Interviewer: The target is a DprA winged helix domain-containing protein from Xanthomonas hortorum pv. pelargonii: MTPRKTDLAVTALQSHRSPLTLLQRRALILADGQRDLATLAQLLGGDAATLVQTLCAMGYLQLGEAGAGAGGIVDSPQFNASQN

The starting antibody Fv is: VH: EVQLQQSGAEIVRSGASVKLSCAASGFTITDFYIHWVKQRPEQGLEWIGWIVPDDGFTAYAPKFQGKATMTADTSSNTAYLQLSRLTSEDTAVYFCNGSPTEPGSPLEEYWGQGTTLTVSS VL: DVLMTQTPLSLPVSLGDQASISCRSSQSLLNPYGNNALEWYLQKPGQSPKLLIYKASTRLSGVPDRFSGSGSGTDFTLKISRVEAEDLGVYYCFQPRQLPETFGGGTKLEIK

Predicted complex (target, then binder):
């Protein structure tokens, strides 16, 4: 299972008034549909399973098929509204 | 005390660049969005953008893309606004603002005192 | 860009009056979390702006209860039930819903 951020999450990352914690923000930035839970846990330095479950329940993550290429839309920390 | 202390007034030649600073004390900027706001004399407030010092992400208003560059130095707990190719339209007071990234109640937001920039010919 | 239109531009009052300031956005400010992303700031003469109200109606800690915000979608109102001298200055609405974040043009609350 490779979590991928939803459109709701993309909008939340662009808003300084979103309900995201810093850890949730980092997880959503990394969740491109190409990283499994073990990879996310390593990059986040801790518990990824509970964090991903919470973010899925909030509508910010969806679980995709392993190895799906759709995650190529959003790569590493390229999320930046200044790209207008 | 918790505060954002901005650098002192600047008089700078047209065509030059300037770098304004916003130093935080009593809190760590990596926990905050740092916004910059422009106010020309006798005018309203204009949003420039924000930076998230924790991850380096920025958002700019289109008007300031290429004019303004926001950076942060986490080791000195200071945010910066660089303005390039200055013109008389850049003469203004520039405010920094710190808005927490962590959701919480009540919301705690801090403003710097503003830096006056005067662009001379 | 979300255009924020404030009315009136100037609001002369006597101390103790009720004051009402309108802000209209060109697009809905309702966010996916069920909140209206509309904020009210006060800038007193010679000072930095200060946040008064966020989520359209939630007062910041330390803001007196004579300030109230209301509205949803595109139409918002700030009310001051009894204006005091410390309330004078320029009020701005602000939307952090959508990039670029934008301020309204301001409403000057002043003694008539």
């Amino acid at each position: 299972m490779t979590p991928r951020k939803t459109d709701l999450a993309v909008t939340a990352l662009q808003s300084h008034r979103s309900p995201l914690t810093l850890l949730q923000r980092r997880a959503l930035i990394l969740a491109d549909g190409q990283r499994d839970l073990a990879t996310l846990a390593q990059l986040l330095g801790g518990d990824a399973a509970t964090l991903v479950q919470t973010l899925c329940a909030m509508g910010y993550l969806q679980l995709g098929e392993a190895g799906a290429g759709a995650g190529g839309i959003v790569d590493s920390p390229q999320f930046n509204a200044s790209q207008n | 005390e918790v505060q954002l202390q901005q650098s002192g007034a600047e008089i700078v030649r047209s065509g030059a660049s300037v770098k304004l600073s916003c130093a935080a004390s009593g809190f760590t900027i990596t926990d905050f969005y740092i916004h910059w706001v422009k106010q020309r004399p006798e005018q309203g407030l204009e949003w420039i953008g924000w930076i998230v010092p924790d991850d380096g992400f920025t958002a700019y208003a289109p008007k300031f893309q290429g004019k303004a560059t926001m950076t942060a130095d986490t080791s000195s707990n200071t945010a910066y606004l660089q303005l390039s190719r200055l013109t008389s339209e850049d003469t203004a007071v520039y405010f920094c603002n710190g808005s927490p990234t962590e959701p919480g109640s009540p919301l705690e937001e801090y403003w710097g005192q503003g830096t006056t920039l005067t662009v001379s010919s | 860009d979300v255009l924020m239109t404030q009315t009136p531009l100037s609001l002369p009052v006597s101390l103790g009056d009720q004051a009402s300031i309108s802000c209209r956005s060109s697009q809905s400010l309702l966010n996916p979390y069920g909140n209206n992303a509309l904020e009210w700031y006060l800038q007193k003469p010679g000072q930095s702006p200060k946040l008064l109200i966020y989520k359209a109606s939630t007062r910041l800690s330390g803001v007196p209860d004579r300030f109230s915000g209301s509205g949803s979608g595109t139409d918002f109102t700030l009310k001051i039930s009894r204006v005091e001298a410390e309330d004078l200055g320029v009020y701005y609405c602000f939307q952090p819903r959508q990039l670029p974040e934008t301020f309204g043009g301001g409403t000057k609350l002043e003694i008539k």

Designer: Every structure here is a computed model, and every effect on binding is predicted from those models rather than measured.

Interviewer: Numbering each chain sequentially, what does heavy Y to F at position 33 do?

Designer: Predicted binding is about unchanged, so tyrosine stays. Heavy Y33 rests against target H16 and hydrogen-bonds to the backbone of target S15. Phenylalanine lacks the hydroxyl for that bond, but its placement is too uncertain to interpret.

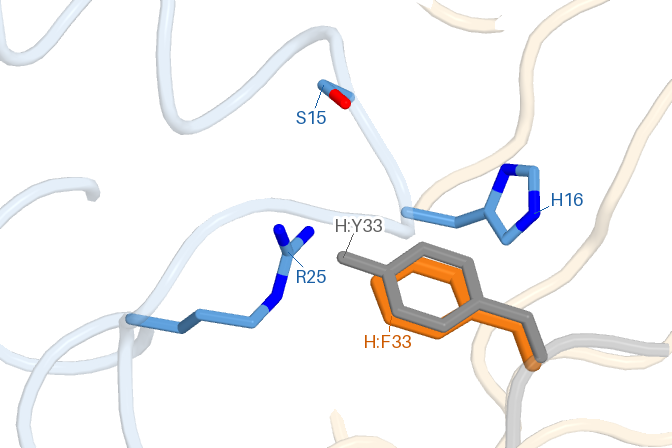
Heavy Y to F at position 33, with the old side chain gray, the new orange, and target S15, H16 and R25 blue. Dashes in these pictures mark polar contacts in a single prediction; some don't hold up in repeat predictions, and the text doesn't count them.

Interviewer: And heavy T to V at position 101?

Designer: It comes out ahead in the prediction and is kept. Both residues touch target L22, and replacing a hydroxyl with a methyl probably suits that leucine. Heavy D55 also gains contact with target I29, and heavy L107 with target R17.

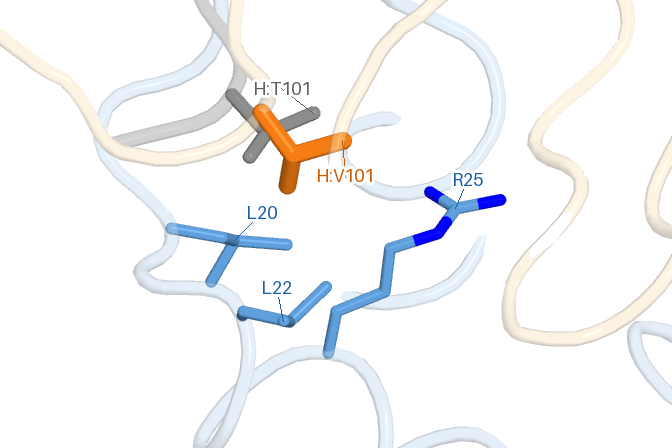
Heavy T to V at position 101, beside target L20, L22 and R25.

Interviewer: What about heavy Y to M at position 33 with light Y to I at position 33?

Designer: They are predicted to impair binding severely. Both rings disappear, the heavy one from target S15 and H16, the light one from target P19 and Y60. The mutant cannot be placed reliably, and neither mutation can be singled out.

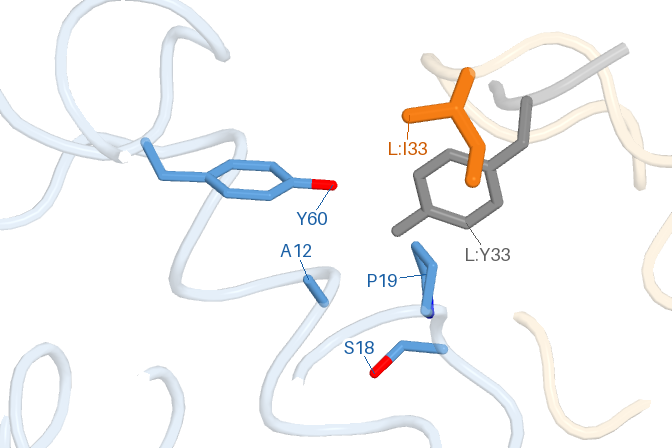
Light Y to I at position 33, near target S18, P19 and Y60.

Interviewer: Heavy Y to K at position 33, plus heavy E to N at position 102?

Designer: This mutant falls far behind in the prediction, with no dependable pose. Heavy E102 had touched target T21 and bonded to the backbone of target L22. Disturbing that could hurt, as could placing lysine near the target's arginines.

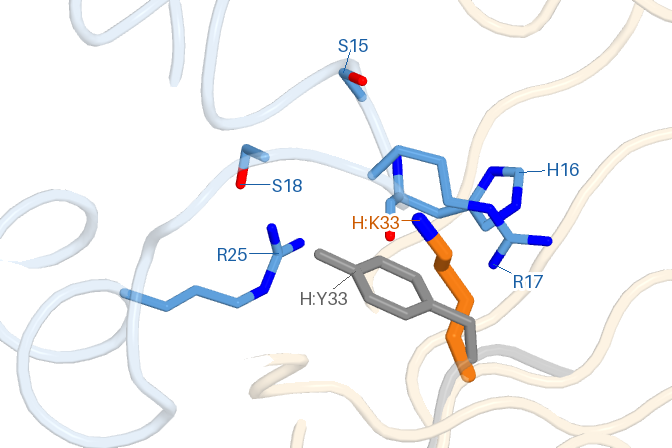
Heavy Y to K at position 33, overlaid on the earlier pose, near target H16, R17 and R25.

Interviewer: How about heavy T to I at position 58 with light P to A at position 96?

Designer: The prediction is level, so neither is kept. Heavy position 58 only grazes the target either way. Light A96 loses proline's backbone bond to target S15 and its packing against target H16 and R17, though new contacts from light E39 and F94 to that histidine may compensate.

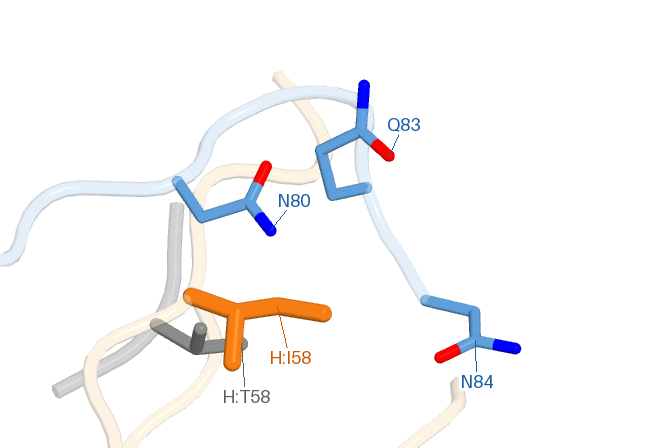
Heavy T to I at position 58, with target N80, Q83 and N84.

Interviewer: Heavy P to K at position 103, with heavy L to F at position 107?

Designer: The pair is predicted to impair binding. Heavy P103 lay along target P19, L20 and T21, and heavy L107 against target R17. The loop may need proline's rigidity or the smaller leucine, but the mutant's pose is too uncertain to tell.

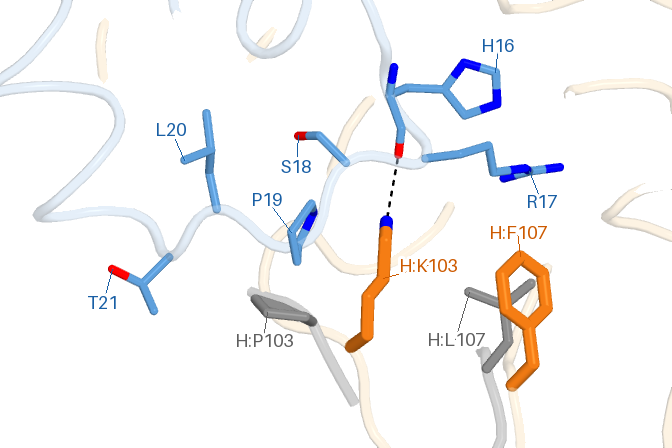
Heavy P to K at position 103 and L to F at position 107, along target H16 through T21.

Interviewer: What does heavy T to I at position 58 do alone?

Designer: It ties with the best design so far in the prediction and is set aside. Threonine only brushed target N80, whereas isoleucine meets target Q78 and pairs backbones with target F79. Meanwhile, heavy L107 loses target R17.

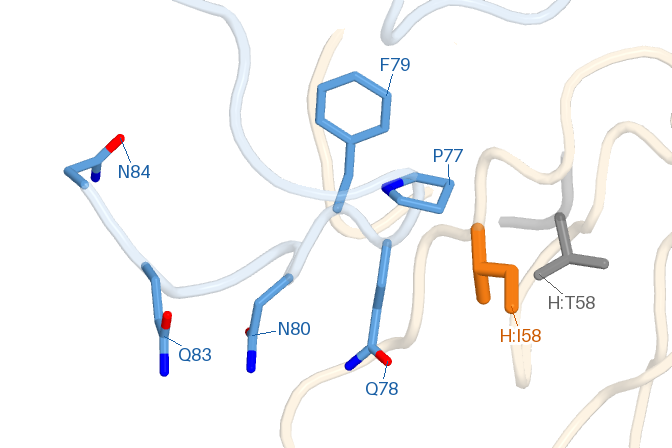
Heavy T to I at position 58, beside target Q78, F79 and N80.

Interviewer: And heavy F to S at position 57?

Designer: It is predicted to improve binding and carries forward. Phenylalanine leaned on target I29 and P77. Serine touches target P77 and F79 and hydrogen-bonds to target R25, suggesting that a small polar group fits better beside that arginine.

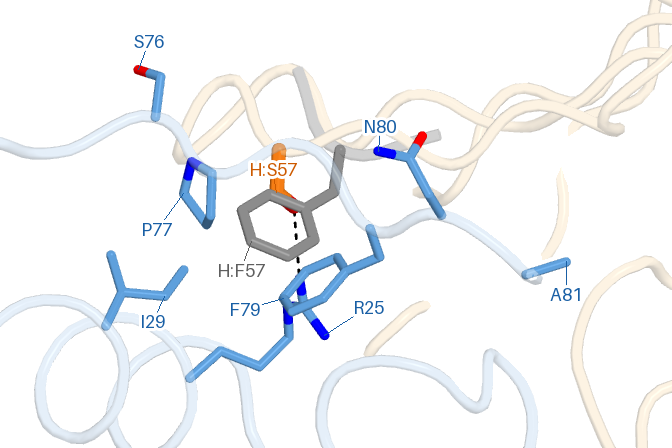
Heavy F to S at position 57, among target R25, I29, P77 and F79.

Interviewer: Heavy S to M at position 99, together with light P to Y at position 100?

Designer: The prediction puts this mutant behind. Methionine still touches target R17 but loses serine's hydrogen bond to it, while tyrosine gives up proline's contact with target A81. Either loss could matter.

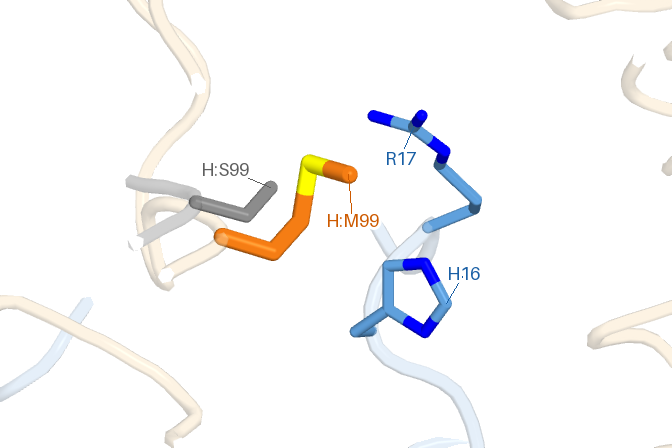
Heavy S to M at position 99, beside target H16 and R17.

Interviewer: What if heavy Y to F at position 33 joins heavy T to I at position 58?

Designer: Together they come out ahead in the prediction, and both are kept. Heavy F33 still lies against target H16 and R25, without tyrosine's hydrogen bonds. Heavy I58 retains threonine's backbone bonds to target P77 and F79, and light L99 gains target N80. Each mutation was neutral alone, before heavy S57 arrived, and the contacts don't clearly explain the gain.

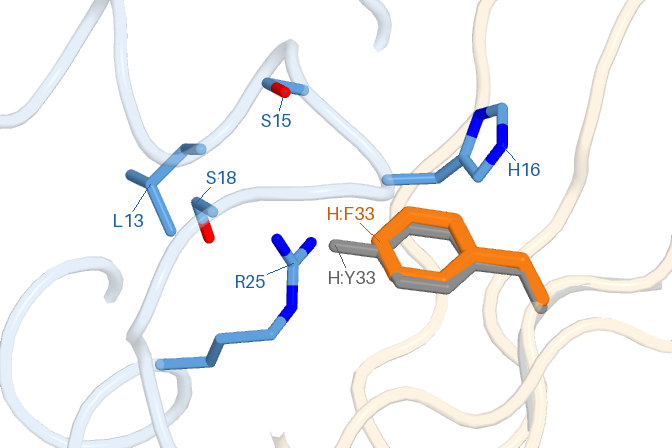
Heavy Y to F at position 33, near target S15, H16 and R25.

Interviewer: Heavy D to I at position 55, with heavy E to N at position 109?

Designer: Predicted binding drops sharply. Two salt bridges vanish, heavy D55 to target R25 and heavy E109 to target R17, and the pose shifts. Isoleucine's contacts with target L22, R26 and I29 apparently cannot replace the charge pairing.

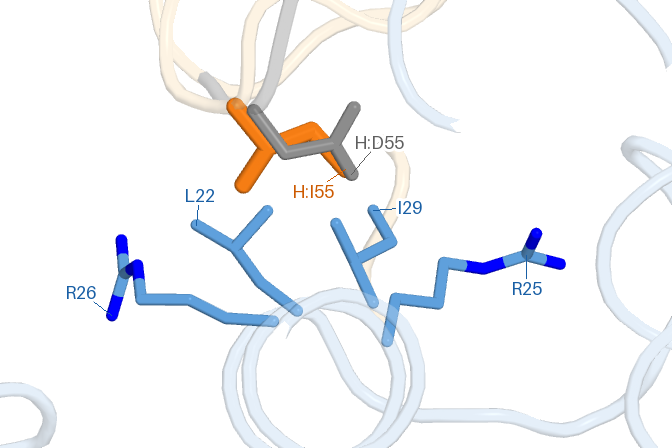
Heavy D to I at position 55, among target L22, R25, R26 and I29.

Interviewer: How does heavy I to V at position 58 fare with light E to K at position 39?

Designer: Far behind in the prediction, and without a trustworthy pose. Valine could in principle keep isoleucine's backbone bonds, so I suspect the lysine, which turns a salt-bridge partner of target R17 into a like charge.

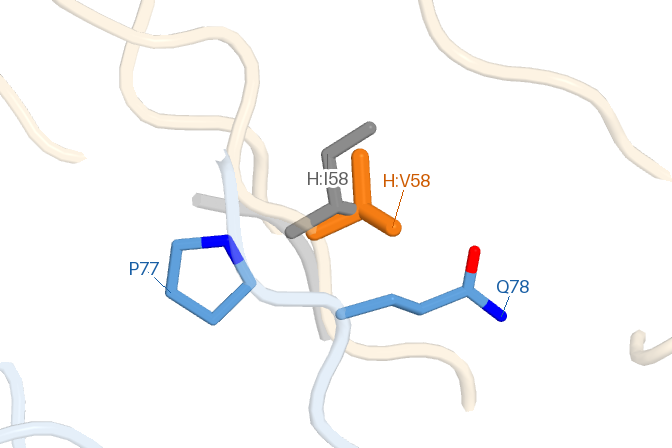
Heavy I to V at position 58, overlaid on the earlier pose, beside target P77 and Q78.

Interviewer: Light Y to V at position 33 and light E to Q at position 39?

Designer: These are predicted to impair binding greatly, leaving the placement uncertain. The ring against target S18 and P19 goes, as does the charge facing target R17. Even neutralizing that acid may be costly, though this mutant doesn't isolate it.

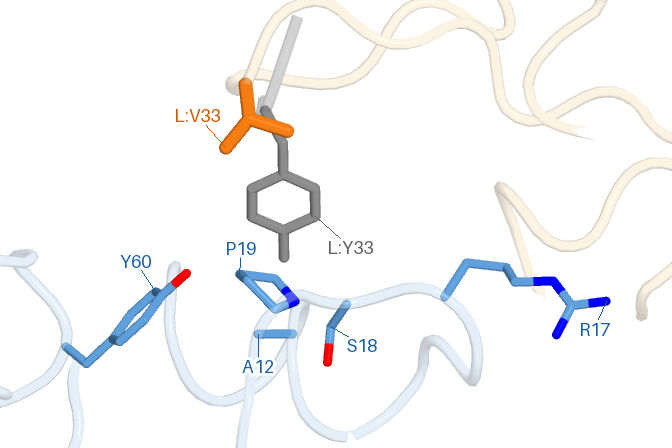
Light Y to V at position 33, overlaid on the earlier pose, near target R17, S18 and P19.

Interviewer: Heavy A to L at position 59, plus light P to N at position 100?

Designer: That comes out behind in the prediction. Light position 100 has no stable contact either way. Leucine keeps target F79 and adds target Q14, but heavy S57 and I58 both lose target P77, perhaps because of the added bulk.

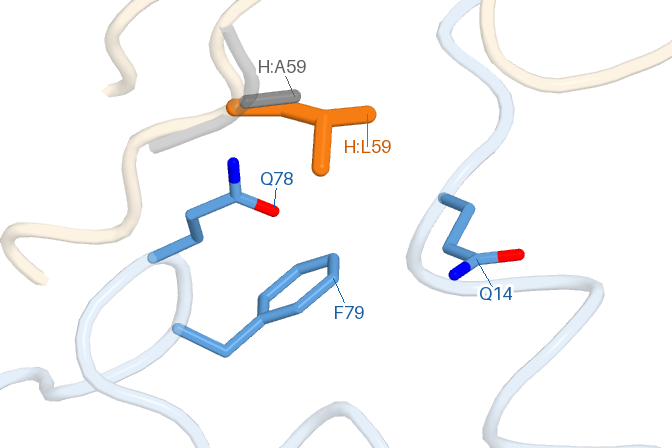
Heavy A to L at position 59, with target Q14, Q78 and F79.

Interviewer: And heavy D to E at position 31 with light E to N at position 101?

Designer: They are predicted to improve binding, and both stay. The longer heavy E31 settles against target L22, which aspartate hardly reached. Light N101 loses glutamate's hydrogen bond to target H16, but heavy H35 and S99 now bond to that histidine. Either mutation could be responsible.

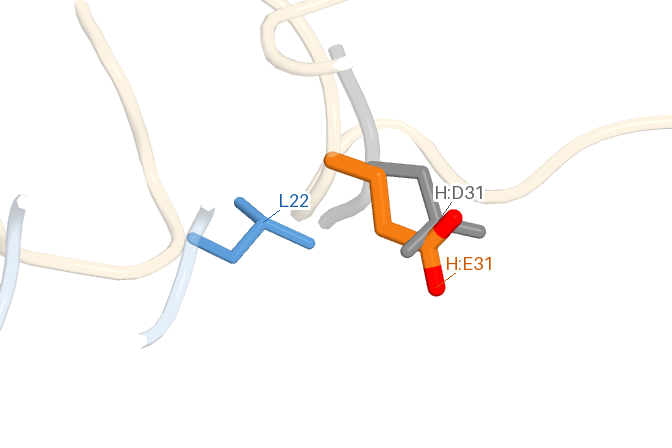
Heavy D to E at position 31, beside target L22.

Interviewer: Which design is best overall?

Designer: That mutant, which is far ahead of the start in the prediction and has a confidently modelled interface. It carries heavy E31, F33, S57, I58 and V101, and light N101: VH: EVQLQQSGAEIVRSGASVKLSCAASGFTITEFFIHWVKQRPEQGLEWIGWIVPDDGSIAYAPKFQGKATMTADTSSNTAYLQLSRLTSEDTAVYFCNGSPVEPGSPLEEYWGQGTTLTVSS VL: DVLMTQTPLSLPVSLGDQASISCRSSQSLLNPYGNNALEWYLQKPGQSPKLLIYKASTRLSGVPDRFSGSGSGTDFTLKISRVEAEDLGVYYCFQPRQLPNTFGGGTKLEIK

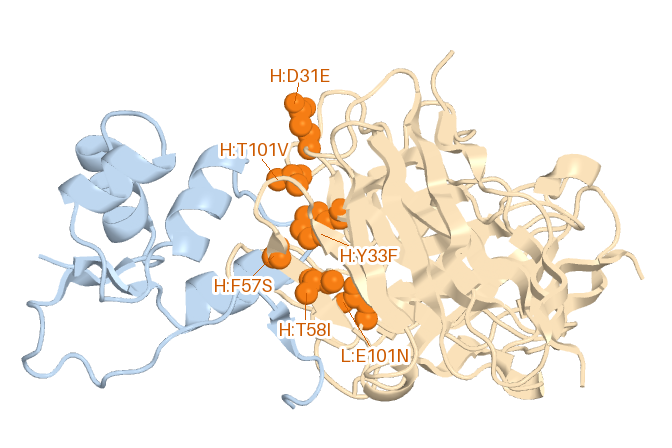
The final complex, with the target pale blue, the binder pale orange and side chains changed from the start as orange spheres.

Interviewer: What does this target want from a binder?

Designer: The predictions favor acids facing its arginines: light E39 and heavy E109 at target R17, heavy D55 at target R25, and heavy D54 at target R26. They favor aromatic rings at position 33 of both chains, against target H16 and P19, and nonpolar heavy V101 against target L22. Small hydrogen-bonding residues suit heavy 57 and 99, while heavy 58 pairs backbones with target P77 and F79.

They argue against neutralizing or reversing the salt-bridging acids, removing either ring, replacing heavy P103, or enlarging heavy 59 or 99. Those warnings all come from paired mutations, so each position's share remains an inference.